# Designing a minibinder against the RelE toxin

The binder covers a surface of RelE, an addiction module toxin from Pasteurellaceae, formed by one helix, a nearby strand and their adjoining loops. The helix presents charged side chains beside a hydrophobic patch, and the strand adds further nonpolar surface. All structures and binding effects described here are computed, and none comes from measurement.

Target sequence: MYQVYSANKYIQEFIDKKVSDSDYQRLMDVLEFMPNTRPFWGVTRFKYIFLNGIFLLYEIDETNKLVVILGVKFNNERKTFNFTRTPTQIKTIQKWINS

Starting binder, 94 residues: NKLLTKIVAKKVLEAGVKLLAILLGAGKLTAKQVEELTQAFKNIIEYYSKKMIAAKSADEFAGHATKMIEKVMSVTDVIVKENKQKAEIAKANQ

Backbone model:
């Protein structure tokens, strides 16, 4: 079972405000138990899930059994969805996990 | 709790695999997705079986068994819905 974290508080705040509890739980169930099964986003190392118009982008840290949610948006905004993972962002996520 | 947990785990896996076979035959899942979901079922069942064995009350035991079933259904539903959404997008692009 993987542990799931949002990359920053703004992603989690968006989820809390825009994603129903039912859809959130379904997304978490897949990320906790079968994150490796989902498709890659284009030619990137990032993976994604679609559910009920929600596009969820994530990455897996297999060594630590972690799933990091990199972004969440509704499907009609998919083409503007652009995340770059930097060494600074990685350190921020690791600090959050360790707190 | 060990014997009852084994009975529940076996019944959940059997029912879950039967569901996947129905969905495969209905064209709602691919064979690869059935394999992936079967492994996810085993992982879910293992996780909640440990909690059921450690349960200190009948209510706690039943709660974990209910969550096991809910999670098995939840991951299946996500994959089926994702397939439906992708098919709708593909049809719209024709």
């Amino acid at each position: 079972m993987y542990q799931v974290y949002s990359a920053n508080k703004y992603i989690q705040e968006f989820i809390d405000k825009k994603v129903s509890d039912s859809d959130y739980q379904r997304l978490m169930d897949v990320l906790e138990f079968m994150p490796n099964t989902r498709p890659f986003w284009g030619v990137t190392r990032f993976k994604y899930i679609f559910l009920n118009g929600i596009f969820l982008l994530y990455e897996i840290d297999e060594t630590n059994k972690l799933v990091v949610i990199l972004g969440v948006k509704f499907n009609n905004e998919r083409k503007t969805f652009n995340f770059t993972r930097t060494p600074t962002q990685i350190k921020t996520i690791q600090k959050w996990i360790n707190s | 709790n060990k014997l009852l947990t084994k009975i529940v785990a076996k019944k959940v896996l059997e029912a879950g695999v039967k569901l996947l076979a129905i969905l495969l035959g209905a064209g709602k899942l691919t064979a690869k997705q059935v394999e992936e979901l079967t492994q996810a079922f085993k992982n879910i069942i293992e996780y909640y079986s440990k909690k059921m064995i450690a349960a200190k009350s009948a209510d706690e035991f039943a709660g974990h068994a209910t969550k096991m079933i809910e999670k098995v259904m939840s991951v299946t539903d996500v994959i089926v819905k994702e397939n439906k959404q992708k098919a709708e997008i593909a049809k719209a692009n024709q």

The binder's second helix lies against target F33, M34 and T37, while its third runs from target D29 and R26 toward F50 and L51. Each trial mutates the working design, the best binder so far.

## The target helix and its flanks

Trial 1 makes S74->I + K86->V. Binder S74 hydrogen-bonds to target D29, and K86 only grazes target P39 and Y48. The pair is expected to weaken the complex greatly. I74 rests against target R26 and D29 without the hydrogen bond, and V86 has no stable contact. Leaving a carboxylate beside a nonpolar side chain may be costly, though either mutation could be responsible.

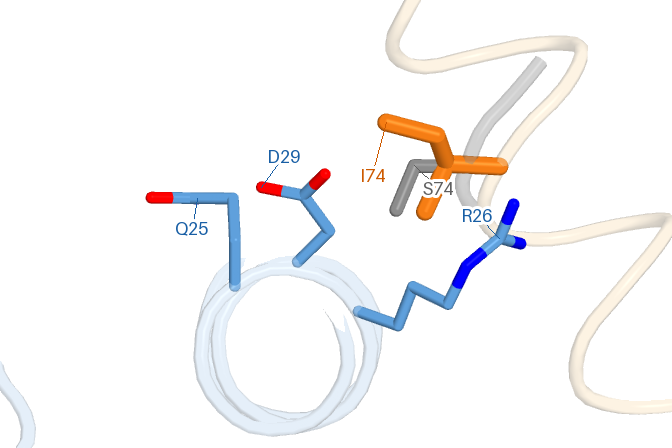
S74->I beside target Q25, R26 and D29, with the old side chain gray, the new one orange and target residues blue. Dashes in these pictures mark polar contacts in a single prediction; a bond that most other predictions lack is treated as absent in the text.

Trial 2 makes I22->K in the first helix, at a residue with no lasting target contact. For this binder, predicted association is about on par with the working design. The lysine also stays clear of the target, which probably explains the indifference. The starting design is retained.

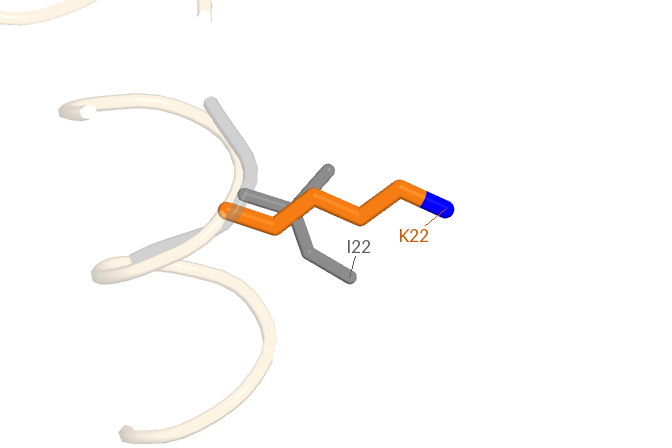
I22->K, with no target residue near enough to draw.

Trial 3 makes A40->W + D77->Q. Binder A40 sits against target M34, and D77 forms a salt bridge with target R26. From what the model says, binding likely falls sharply. No reliable pose emerges. Tryptophan may not fit the alanine's space, and glutamine gives up a charge pair, but the two effects cannot be separated.

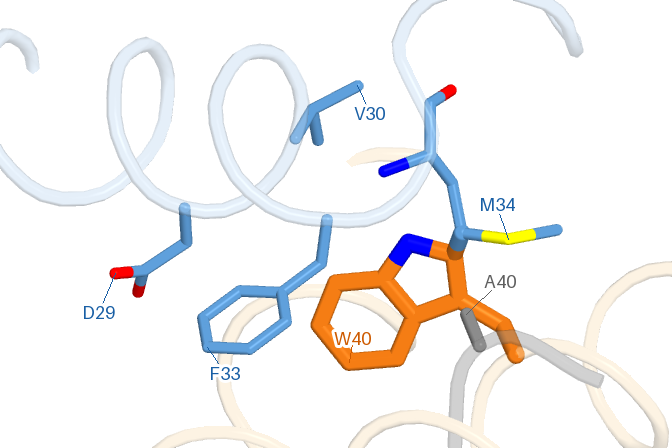
A40->W near target D29, V30, F33 and M34.

Trial 4 makes N43->D + K71->F. Binder N43 brushes target F33, while K71 lies along target D29 and pairs with its charge. These mutations are expected to weaken the complex severely, and the binder cannot be placed with confidence. An aromatic ring beside an acid and a new charge near F33 are both plausible mismatches.

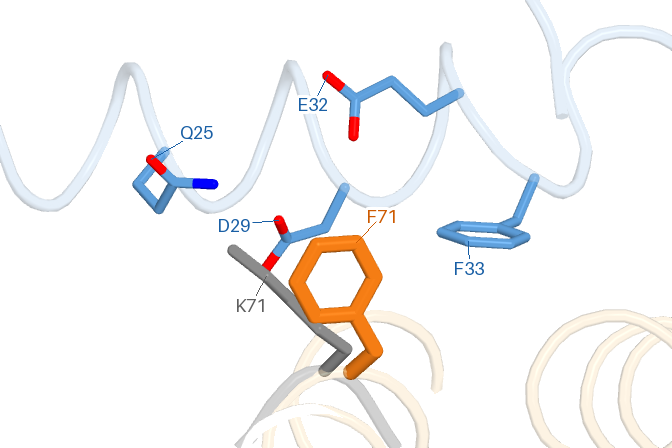
K71->F near target Q25, D29, E32 and F33.

Trial 5 makes E36->N, where the glutamate rests on target T37. Predicted association is disfavored relative to the working design. N36 still reaches T37, but binder I79 loses contact with target R38, and binder K86 comes close to that like charge. Removing an acid near the arginine may make this region less hospitable.

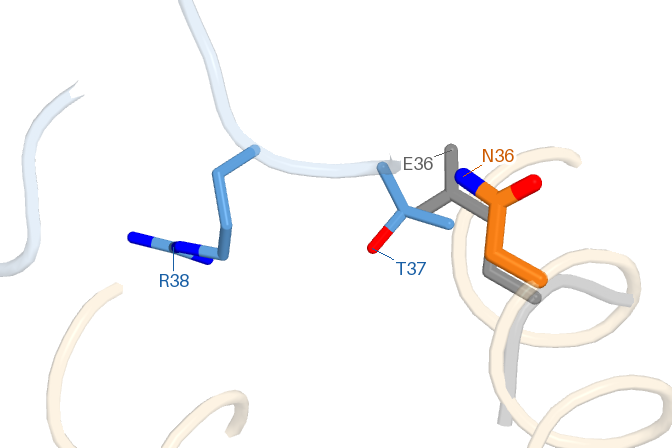
E36->N beside target T37 and R38.

Trial 6 makes L37->A + I79->A. Both binder residues cover target M34, and I79 also meets R38. The model suggests much poorer binding and gives no dependable pose. Trimming both side chains probably strips away much of the hydrophobic enclosure around the methionine.

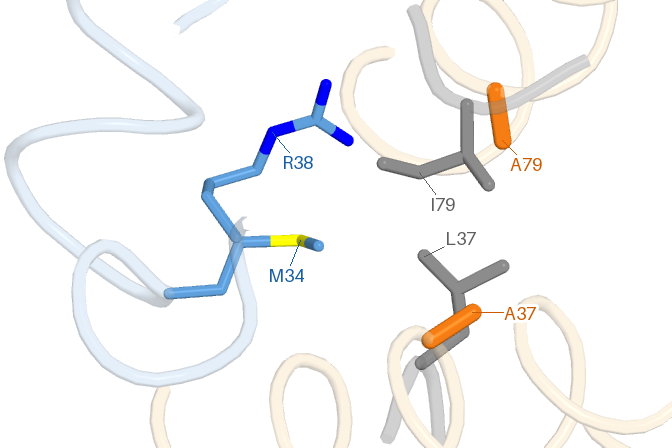
L37->A + I79->A around target M34 and R38.

## The third helix and the M34 patch

Trial 7 makes S74->N, replacing the serine that hydrogen-bonds to target D29. This mutation is expected to strengthen the complex. N74 keeps the hydrogen bond and also lies against target R26. The longer polar side chain seems to add contact while still satisfying the carboxylate. N74 joins the working design.

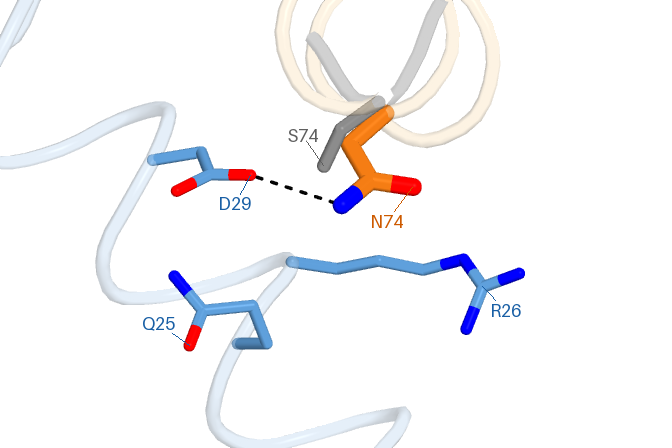
S74->N beside target Q25, R26 and D29.

Trial 8 makes E82->M + A92->H. Binder E82 forms a salt bridge with target R38, and A92 makes no regular contact. Predicted association is strongly disfavored relative to the working design. M82 leans on target R38 and I49, and H92 remains unengaged. Binder I89 picks up target F50, while V78 loses target L51. The new nonpolar contacts probably do not repay the lost charge pair, although that mutation is not isolated.

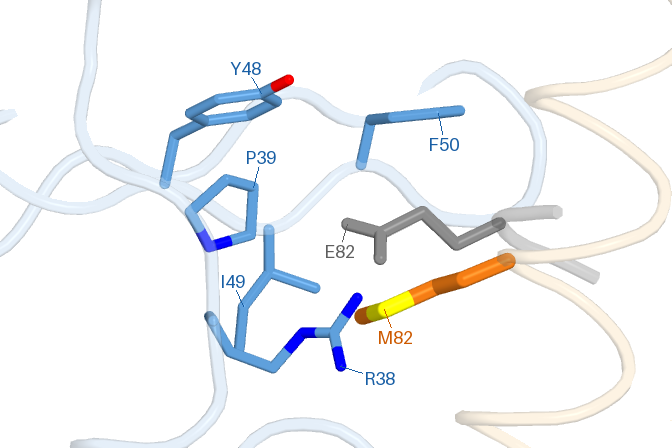
E82->M near target R38, P39, Y48, I49 and F50.

Trial 9 makes N74->S + V78->D. Binder N74 engages target R26 and D29, and V78 nestles among target R26, V30 and L51. According to the model, binding likely drops steeply, with no trustworthy pose. Serine was compatible with a bound pose in the starting design, so suspicion falls mainly on placing a charge against V30 and L51.

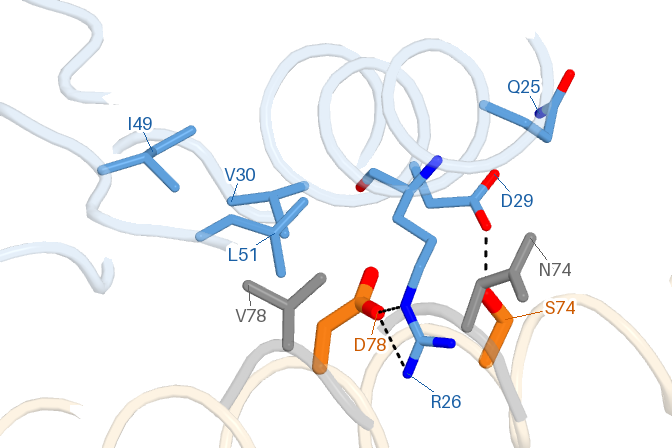
N74->S + V78->D near target R26, D29, V30, I49 and L51.

Trial 10 makes A40->V, at the alanine facing target M34. The mutation is expected to weaken the complex. V40 touches the same methionine and gains no other partner. The contacts alone do not explain the loss, but the space may be tight, and β-branched valine suits a helix less well than alanine.

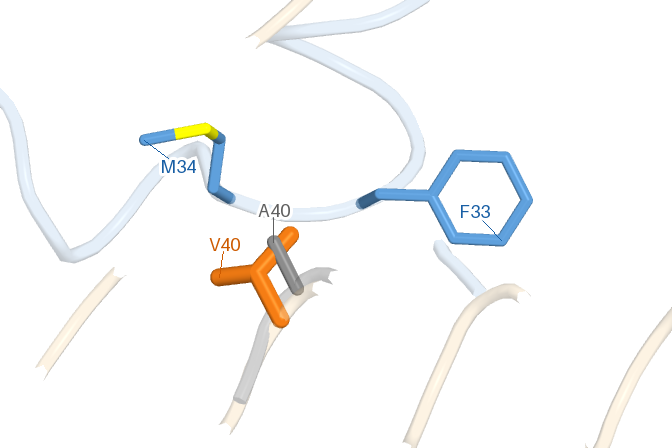
A40->V beside target F33 and M34.

## The D29 edge and the strand

Trial 11 makes N74->K + Q85->M. Binder N74 hydrogen-bonds to target D29, and Q85 rests on target F50. For this binder, predicted association falls far below that of the working design, and its placement is uncertain. Lysine could pair with D29 but would also sit near the positive R26, while methionine removes a polar group at the strand. Either might contribute.

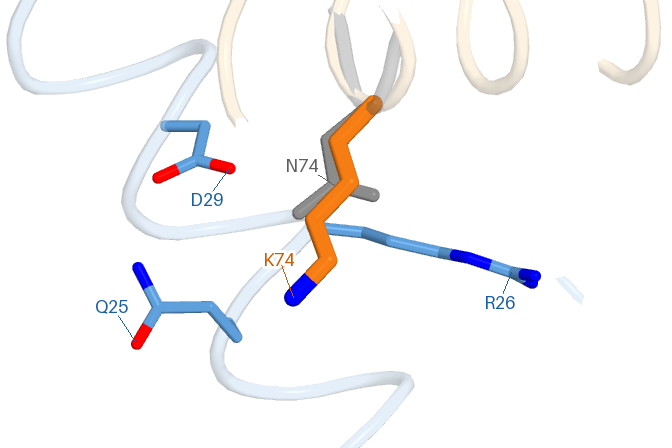
N74->K near target Q25, R26 and D29.

Trial 12 makes K71->G + A92->D. Binder K71 holds a salt bridge with target D29, and A92 has no consistent partner. From what the model says, the pair likely has little effect on binding. G71 hardly reaches D29, D92 skims target R78 and K79, and binder Y48 gains contact with target F33. The salt bridge may be dispensable, or these gains may offset its loss. Neither mutation is carried forward.

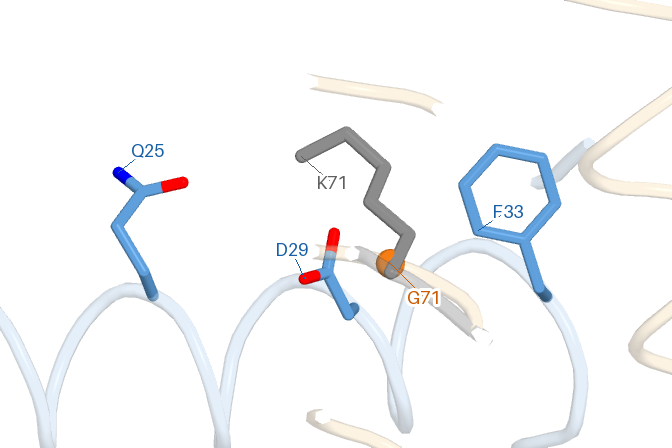
K71->G near target Q25, D29 and F33.

Trial 13 makes E36->D + Q85->E. Binder E36 touches target T37, and Q85 touches target F50. Together they are expected to strengthen the complex. D36 keeps both the T37 contact and the negative charge. E85 lies against target L51 and N52 and hydrogen-bonds to the backbone of N52 and G53. Binder E82 now contacts target F50 and bonds to its backbone, and binder K86 settles on target Y48. This network along the strand and loop plausibly explains the gain, though neither mutation is tested alone. Both enter the working design.

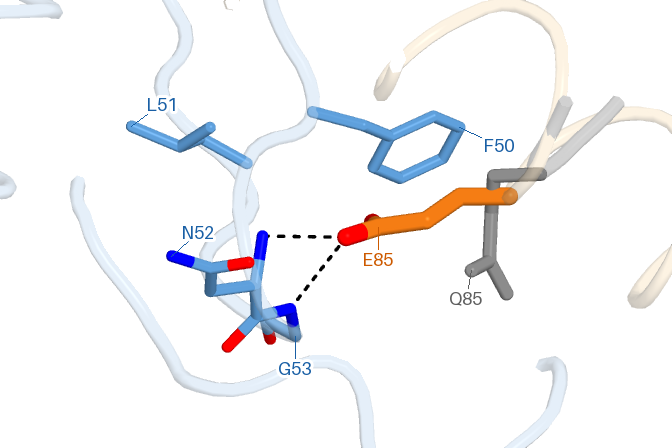
Q85->E beside target F50, L51, N52 and G53.

## Contacts along the target helix

Trial 14 makes A40->I + K71->Y, replacing the alanine on target M34 and the lysine paired with target D29. Predicted association is heavily disfavored relative to the working design, and no convincing pose is found. Isoleucine fits the pattern of larger residues faring poorly at position 40, and tyrosine may crowd the D29 edge.

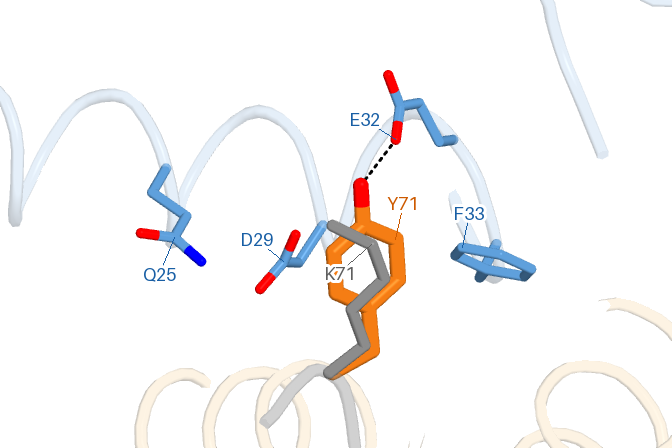
K71->Y near target Q25, D29, E32 and F33.

Trial 15 makes K71->L + N74->Y, changing two polar partners of target D29. The model indicates much weaker binding. L71 contacts target D29 and F33, while Y74 spreads over R26, D29 and V30 and bonds to the R26 backbone. The binder shifts: its V78 reaches target M34, but its L37 and A40 lose M34 and its V75 loses D29. The added bulk seems to lever the second helix off the methionine.

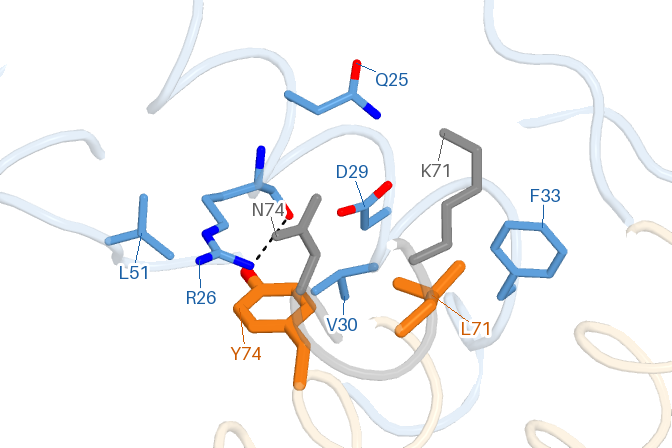
K71->L + N74->Y near target R26, D29, V30 and F33.

Trial 16 makes I79->W + K81->N. Binder I79 contacts target M34 and R38, and K81 lies on target L51, close to the like charge of R26. The pair is expected to weaken the complex greatly. W79 and N81 keep the same packing partners and the repulsion disappears, yet binder E85 loses target L51 and K86 loses target Y48. The large ring may disturb the third helix's seating along the strand, though N81 could share responsibility.

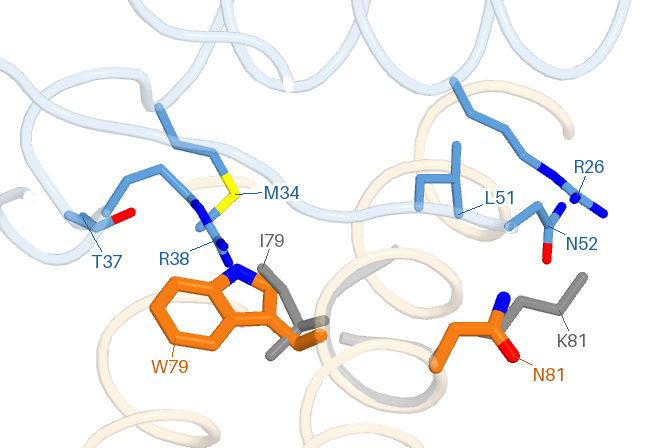
I79->W + K81->N near target R26, M34, R38 and L51.

## The resulting design

The best design carries E36->D + S74->N + Q85->E. It has a confidently modelled interface and is predicted to bind far better than the start.

Final binder: NKLLTKIVAKKVLEAGVKLLAILLGAGKLTAKQVEDLTQAFKNIIEYYSKKMIAAKSADEFAGHATKMIEKVMNVTDVIVKENKEKAEIAKANQ

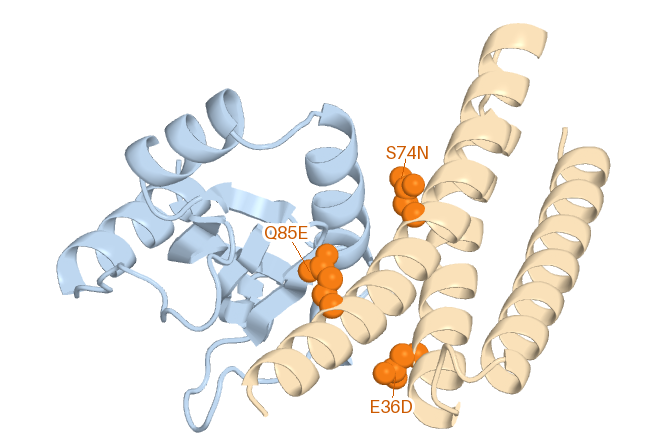
The final complex, with the target pale blue, the binder pale orange and the mutated side chains as orange spheres.

## What the target wants

The predictions favor a close-fitting hydrophobic center. Binder L37, A40, V75 and I79 surround target M34, and V78 covers target V30 and L51. Alanine is preferred at 40, with medium aliphatic side chains at the others. Binder I44 and Y47 cover target F33 but are not varied here.

Around that center, the predictions favor polar partners: asparagine at binder 74 for target D29, acids at 77 and 82 for target R26 and R38, an acid at 36, and glutamate at 85 for the backbone of target N52 and G53. In the final model, binder K86 and I89 extend the interface over target Y48 and F50.

They argue against enlarging position 40, trimming 37 and 79 together, placing a charge at 78, and putting bulky hydrophobic side chains at 71, 74 or 79. Apart from position 40, these cautions rest on paired mutations and are correspondingly less certain.